# Side-chain swaps in a minibinder against a clostridial Rrf2 family protein

The target was an Rrf2 family protein from Clostridia, and the sequence used may represent just one domain of it.

Target sequence: MMITRESDYAIRIIRALKDGELLPLEQICQRELVPKQFAYKILKKLERSGLVSIRRGAGGGCILNRSLADLTLLDIIKAADEEFFLNPCLDSQYHCGYAASFDGCKVHCELARVQRVLEEELKRTSLDRLFNESG

The site combined a helical surface with a neighboring glycine-rich loop, and the binder facing it was a helical miniprotein of 76 residues.

Starting binder sequence: GLSEAEIFEKILEELEEIIDELEEGEYDEDLVDKAEEIVENSQDKYLEAINYGDELPDDIKERYENLFDRFLKIIQ

Structure prediction before any mutation:
Amino acid sequence: MMITRESDYAIRIIRALKDGELLPLEQICQRELVPKQFAYKILKKLERSGLVSIRRGAGGGCILNRSLADLTLLDIIKAADEEFFLNPCLDSQYHCGYAASFDGCKVHCELARVQRVLEEELKRTSLDRLFNESG
Amino acid sequence: GLSEAEIFEKILEELEEIIDELEEGEYDEDLVDKAEEIVENSQDKYLEAINYGDELPDDIKERYENLFDRFLKIIQ
Repeated sequence: MMITRESDYAIRIIRALKDGELLPLEQICQRELVPKQFAYKILKKLERSGLVSIRRGAGGGCILNRSLADLTLLDIIKAADEEFFLNPCLDSQYHCGYAASFDGCKVHCELARVQRVLEEELKRTSLDRLFNESG
Repeated sequence: GLSEAEIFEKILEELEEIIDELEEGEYDEDLVDKAEEIVENSQDKYLEAINYGDELPDDIKERYENLFDRFLKIIQ
């Protein structure tokens, strides 16, 4: 499957927070052109994953909990999109009638191989390097 | 059963009462938690309605957006 809208917005939100400052959600949305309702939903997912902290009340906002040097696109995608798979059959909770009936599936095996290559490529570059302006 | 618009009207009435109280008084964590719960429980349904289902009336959409903006100002 393609990078979802939720994953795209999650990456944008983390990019807005790249300098380590506490930003109000409104300012994140304005800088990255993310609709507020989606941004709020995604920030709650990112908070549950431990990637950001949300501070409520006057002077509140959002701030990174992790160093960008330790994060990759795959980390953000997995935090925002619980089902990041090329095909539903790669999800461990998915039940495939064909595989159950025929004791395996060669298409599943090939897609699993390609999925691993995709995930390894998404892990290659730290977000620190990706979001650094000196390139 | 209730239409999508009637369901949203009930949600908006409850949310607005909480938002009004928060805007008039001091920051109250229990009221913020309640407002947040309402927002989280309604967001997916709102997004689904405007993207895939019958459109909500314009006044309902405007009211939801207004209350959401006010909610965000309270928590930030």

In the starting model, binder helix 2 presented acidic side chains to target K41, K44 and R56. Helix 3 lay against target L25, K36 and Q37, and both helices touched target Y40. All structures and binding outcomes here were computed predictions, with nothing measured. Each candidate was built on, and compared with, the best design up to that point, called the parent sequence.

## E29D

The E29D swap in helix 2 left predicted binding about the same. Binder E29 formed a salt bridge with target R56, and the shorter aspartate kept it, suggesting that either acid had enough reach. The parent sequence retained E29.

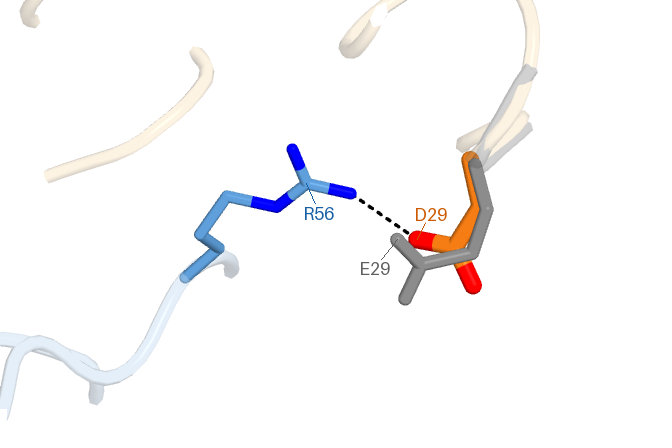
E29D beside target R56, with the old side chain in gray, the new one in orange and target residues in blue. Each close-up shows one of several predicted models, with close polar atoms joined by dashes; only those that persist from model to model count as bonds in the text.

## E36L

With E36L, the candidate ranked far worse. On helix 2, binder E36 had rested against target Y40, hydrogen-bonded to it, and paired with the positive charges of K44 and R56. Leucine offers nonpolar surface but neither a charge nor a hydrogen-bonding group, which probably explained the loss. The candidate could not be placed reliably on the target and was dropped.

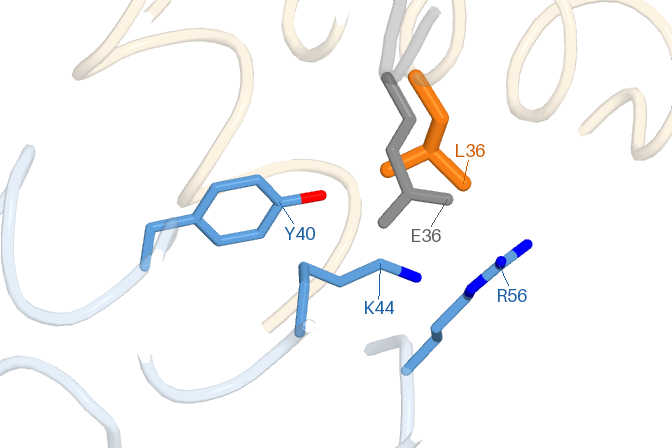
E36L with target Y40, K44 and R56.

## F71D and L72T

When F71D and L72T were made together in helix 3, predicted affinity fell sharply. Binder F71 had covered part of target Y40, while binder L72 sat against target L25 and K36. Smaller, polar replacements would plausibly strip away this hydrophobic contact, but no dependable complex emerged, and the blame could not be divided. Neither swap was kept.

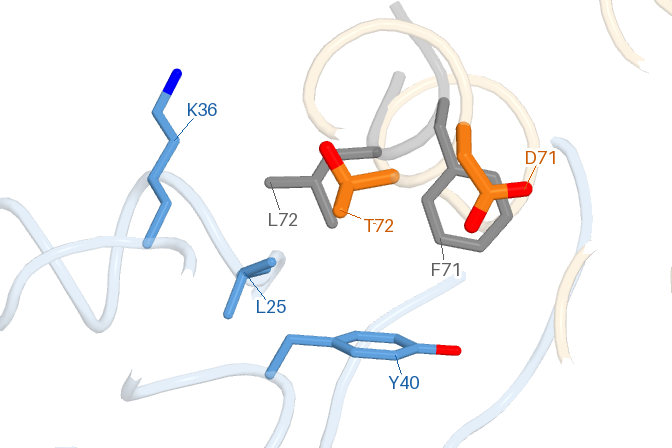
F71D and L72T near target L25, K36 and Y40.

## L72Y

L72Y gave weaker predicted binding. The binder's leucine had fitted against target L25 and K36, whose long hydrocarbon stem can serve as a nonpolar surface. Tyrosine introduced both an aromatic ring and a hydroxyl, and the modeled placement was too uncertain to show which mattered. L72 stayed in the parent sequence.

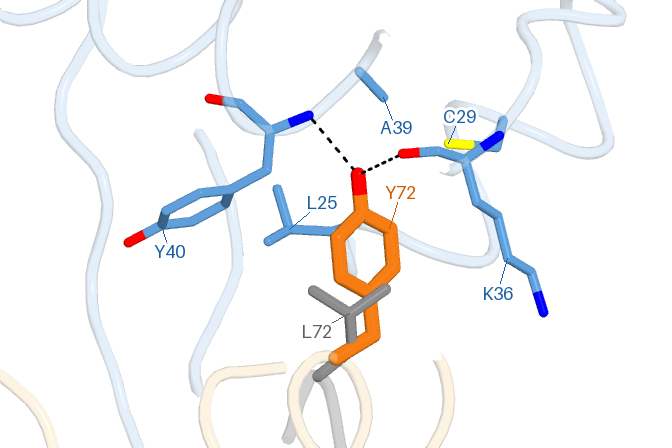
L72Y among target L25, C29, K36, A39 and Y40.

## Q76N

The Q76N candidate ranked better. At the binder's C terminus, glutamine had touched target P24 and hydrogen-bonded to the backbone of L25. Asparagine instead bonded to the backbones of target G57 and G60 and nestled against G60. Glycines leave the main chain accessible, and the shorter amide apparently suited that loop. This candidate became the parent sequence.

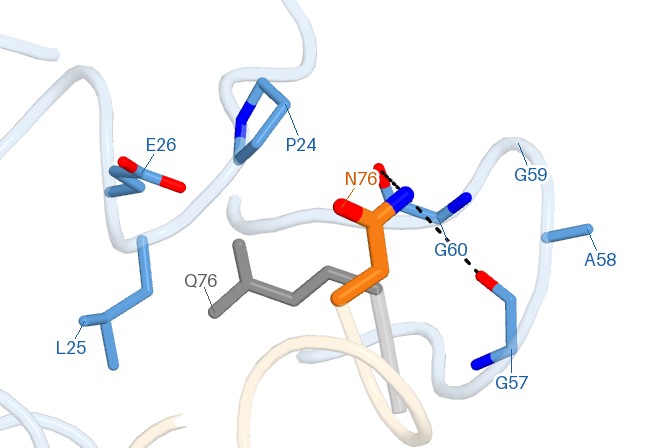
Q76N with target P24, L25, E26 and the stretch from G57 to G60.

## F68R and I75L

Combining F68R with I75L made predicted binding much weaker. In helix 3, binder F68 had contacted target K36, Q37 and Y40, while binder I75 lay against target Y40 and R56 and made a main-chain hydrogen bond with G57. Arginine may have been repelled by K36, or leucine's different branching may have fitted poorly. No trustworthy arrangement was found, and the pair was discarded without either effect being isolated.

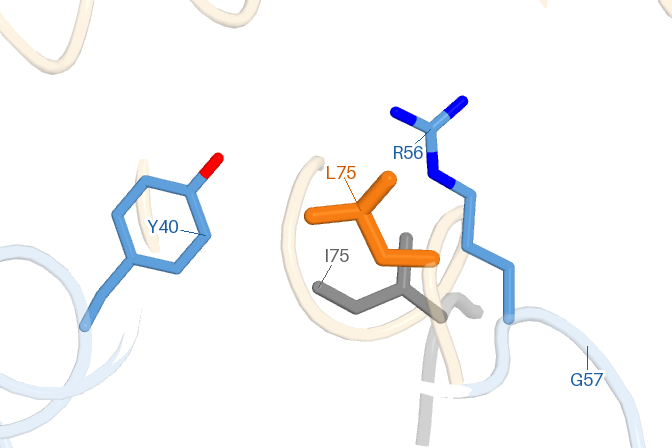
I75L beside target Y40, R56 and G57.

## L47S

L47S made little difference to the ranking. Binder L47, in helix 2, had leaned on target Q37 and F38, whereas serine made no consistent contact. Binder E36 also lost its packing against target Y40. The contacts did not explain why these losses cost so little, but the leucine appeared dispensable. The parent sequence was left as it was.

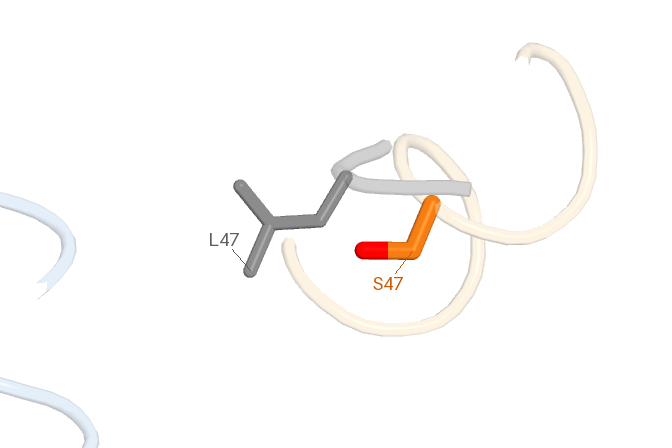
L47S with the old binder laid onto the new pose and no target residue near enough to be drawn.

## Y46E

With Y46E, predicted affinity dropped steeply. The binder's Y46 ring, on helix 2, had rested against target Q37. Glutamate replaced a broad surface with a charge that is costly to shield from water, which may have disturbed that contact or the binder's own packing. Its position on the target was unresolved, and the swap was not carried forward.

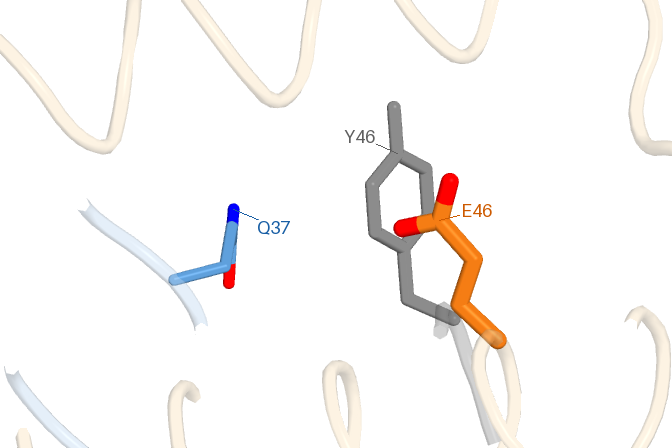
Y46E near target Q37, with the variant laid onto the earlier design's pose.

## Q43K and L47F

The candidate carrying Q43K and L47F ranked worse. Binder Q43, in helix 2, had hydrogen-bonded to the backbone of target Q37 and touched Y40, and binder L47 had met target Q37 and F38. Lysine would put positive charge against an already basic helix, while phenylalanine would add bulk. Either could have hurt, and the complex was too uncertain to say more. Both were set aside.

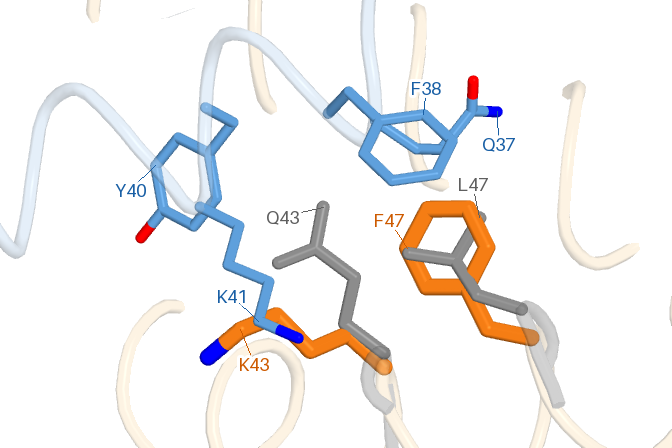
Q43K and L47F with target Q37, F38, Y40 and K41.

## E36W and L47I

E36W together with L47I produced far weaker predicted binding. Tryptophan removed the binder carboxylate that had linked target Y40, K44 and R56, and isoleucine reshaped the side chain facing target Q37 and F38. Given the earlier E36L and L47S results, position 36 was the likelier cause, although the swaps were not separated and no reliable binding mode appeared. The parent sequence stood.

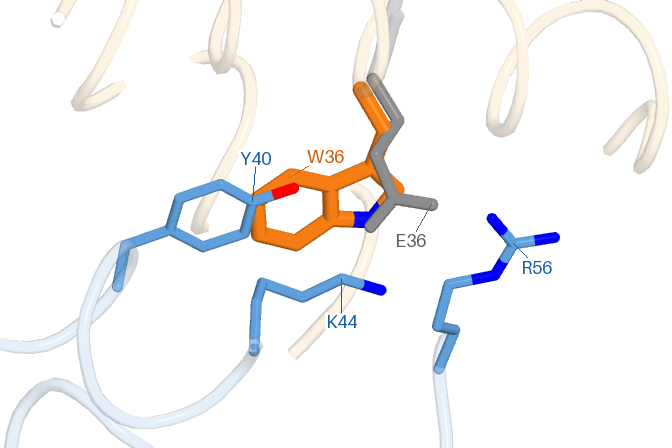
E36W with target Y40, K44 and R56, the variant laid onto the earlier design's pose.

## E29H and N51R

With E29H and N51R, predicted affinity fell. At one end of helix 2, histidine only grazed target R56, where glutamate had made a salt bridge. At the other, binder N51 had brushed target R5 and F38, and arginine now brought a positive charge close to R5. Lost attraction and added repulsion could each have contributed, and neither swap was retained.

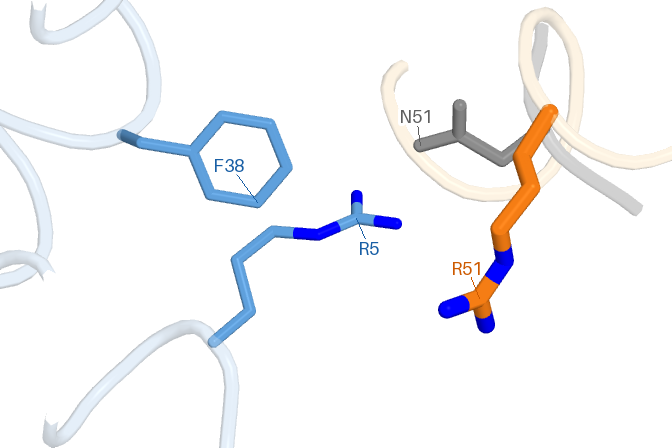
N51R beside target R5 and F38.

## Q43G and F68R

Pairing Q43G with F68R gave a candidate that ranked far worse. Glycine removed the binder amide that had bonded to the target Q37 backbone, and it tends to loosen helices. Arginine again replaced the binder ring that had met target K36, Q37 and Y40. Both candidates containing F68R fared badly, but it was never tried alone, and this complex was too uncertain to assign a cause. Neither swap entered the parent sequence.

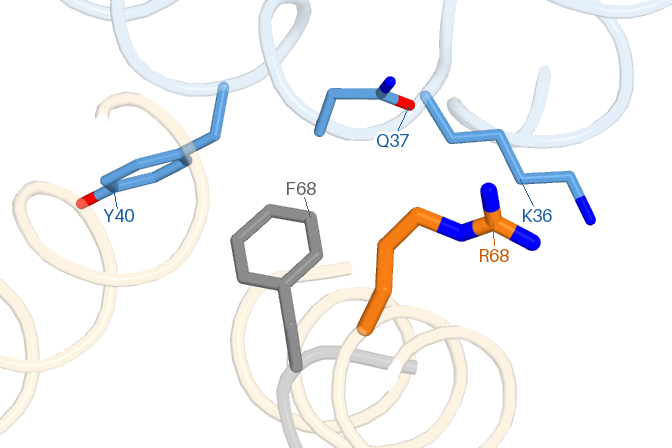
F68R with target K36, Q37 and Y40.

## L47Y and N51F

The L47Y and N51F pair ranked worse than the parent sequence. Binder Y47 still met target Q37 but gave up leucine's contact with F38. Binder F51 found no lasting partner, where asparagine had lightly touched target R5 and F38. Large rings at this end of helix 2 seemed to add bulk without useful contact, and the pair was dropped.

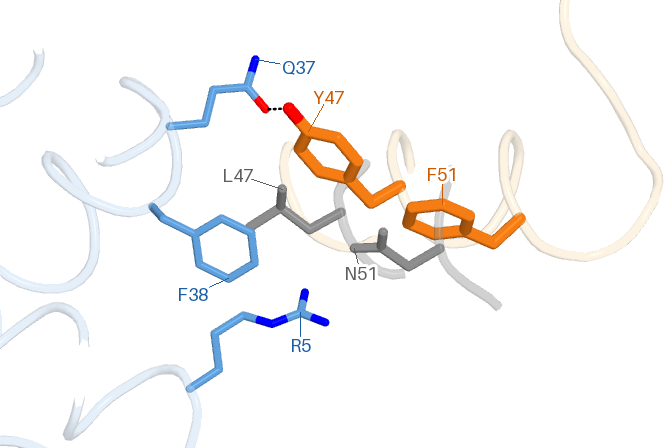
L47Y and N51F near target R5, Q37 and F38.

## F68T

F68T left predicted binding roughly steady. Threonine kept the contact with target Q37 but lost phenylalanine's contacts with K36 and Y40. Meanwhile, binder Q43 gained a hydrogen bond to the target K36 backbone and contact with F38, and binder E40 traded its salt bridge to target K44 for packing against K41. These adjustments may have offset the missing ring. F68 remained in the parent sequence.

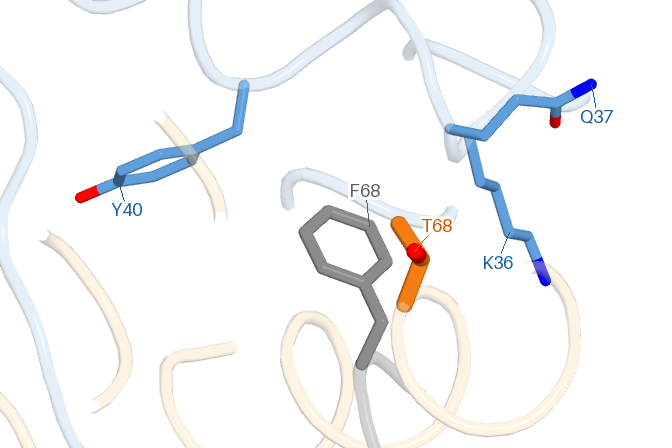
F68T with target K36, Q37 and Y40.

## E36H

E36H ranked far worse. Histidine can form hydrogen bonds, but it cannot supply the negative charge that binder E36 had offered target K44 and R56 while bonding to Y40. As with leucine and tryptophan here, no credible complex was modeled, suggesting that polarity alone could not replace the carboxylate. E36 was kept.

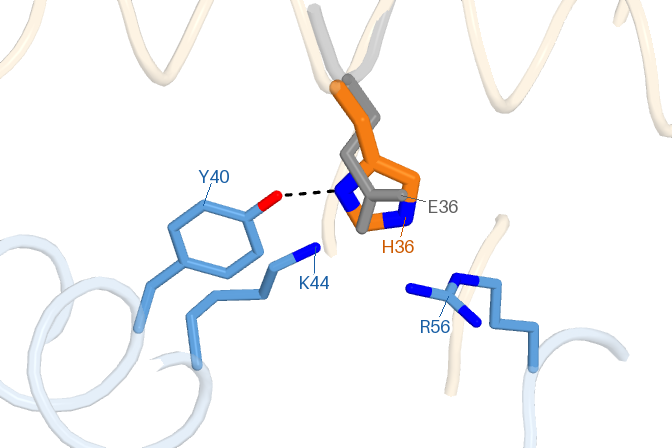
E36H beside target Y40, K44 and R56.

## E40Q

After the E40Q swap, predicted affinity was essentially unchanged. Binder E40, on helix 2, had touched and hydrogen-bonded to target Y40 and formed a salt bridge with K44. Glutamine kept only the packing against Y40. This charge therefore seemed much less important than that of binder E36, a helical turn away. The swap was not adopted.

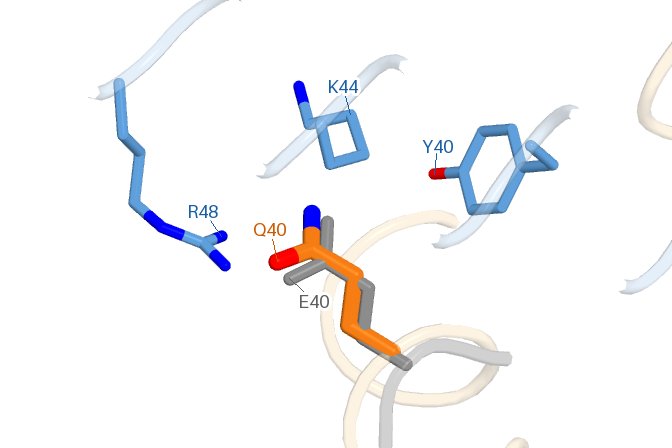
E40Q with target Y40, K44 and R48.

## L72F

With L72F, predicted affinity rose. Phenylalanine preserved leucine's contacts with target L25 and K36 and extended to E26 and C29. Nearby, binder N76 gained a main-chain hydrogen bond with target L25, and binder I75 shifted its packing from target R56 to L25. Binder E36 moved its packing from target Y40 to R56.

Tyrosine had ranked worse at this position, albeit before Q76N was present. The contrast suggested that the patch had room for a ring but was a poor setting for a hydroxyl. L72F joined Q76N in the parent sequence.

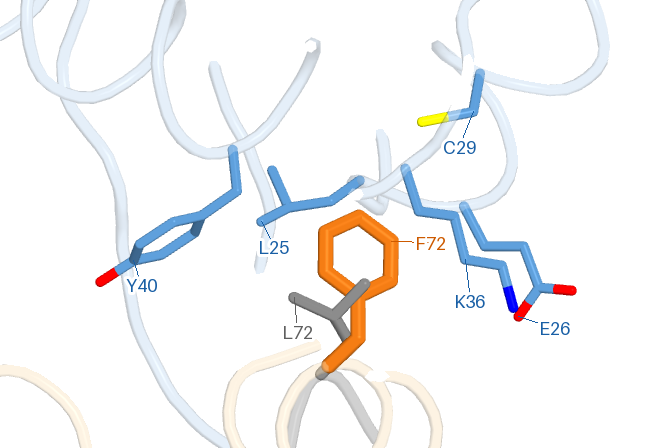
L72F among target L25, E26, C29, K36 and Y40.

## L47S and F68L

Together, L47S and F68L made predicted binding far stronger. Binder L68 stayed against target K36 and Q37 but no longer reached Y40. Binder S47 only skimmed target R5, E6 and F38, in place of leucine's packing against Q37 and F38. Binder E36 regained packing against target Y40, binder E40 settled against target K44, and binder Q43 added a hydrogen bond to the target K36 backbone. Binder F72 lost touch with target E26, as did binder I75 with target L25.

The same Q43 bond had appeared with F68T, so a smaller residue at 68 may have let helix 2 seat better, with leucine retaining more nonpolar contact than threonine. However, F68L was never tried alone, and L47S had been neutral in a different parent sequence, so the credit belonged to the pair. Both were kept.

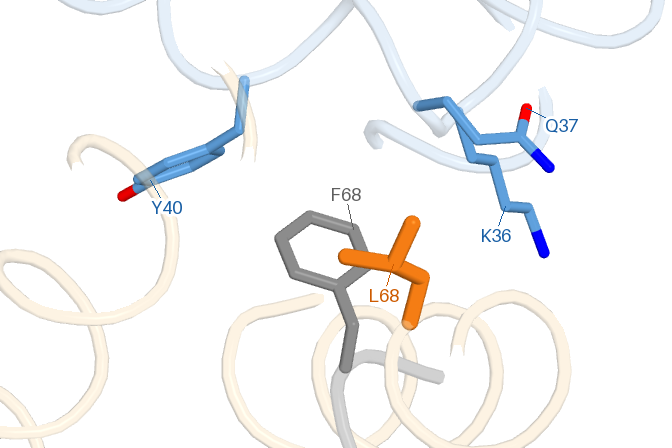
F68L with target K36, Q37 and Y40.

## The final design

The best design carried L47S, F68L, L72F and Q76N. It ranked far better than the start, and its interface was modeled with confidence.

Final binder sequence: GLSEAEIFEKILEELEEIIDELEEGEYDEDLVDKAEEIVENSQDKYSEAINYGDELPDDIKERYENLLDRFFKIIN

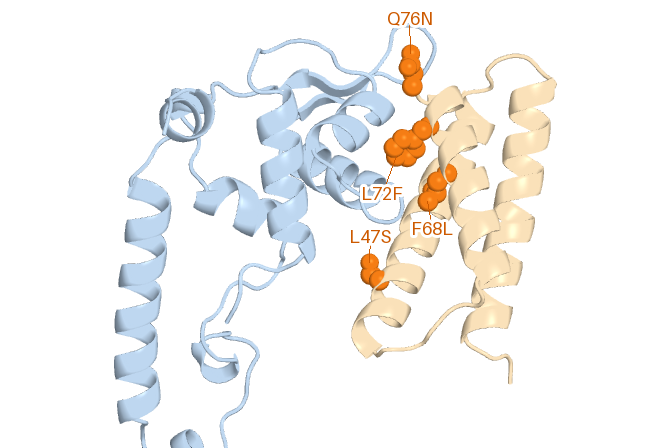
The whole final complex, with the target in pale blue, the binder in pale orange and side chains that differ from the start as orange spheres.

## What the predictions favored

The predictions favored an acidic helix 2 facing the target's basic residues. Binder E36 was the clearest requirement, engaging target Y40, K44 and R56, and every candidate that replaced it ranked far worse. Either acid served at binder position 29, and position 40 tolerated a neutral amide. Binder D33 and D44 paired with target R56 and K41, respectively, but were never varied.

Around those charges, the preferred design placed binder V39, F71 and I75 against target Y40, and binder Y46 against target Q37 and F38. Phenylalanine was the best residue tried at 72, facing target L25, C29 and K36. Leucine at 68, combined with a small serine at 47, gave a large predicted gain. Amides supplied hydrogen bonds to the target backbone, with binder Q43 reaching the region around target Q37 and binder N76 the glycine-rich loop.

The predictions argued against losing the charge at binder position 36, replacing the ring at 46 with glutamate, or using tyrosine at 72. With less certainty, since the evidence came from paired swaps, they also disfavored positive charges at 43, 51 and 68, glycine at 43, large rings at 47 and 51, and small polar residues at 71 and 72.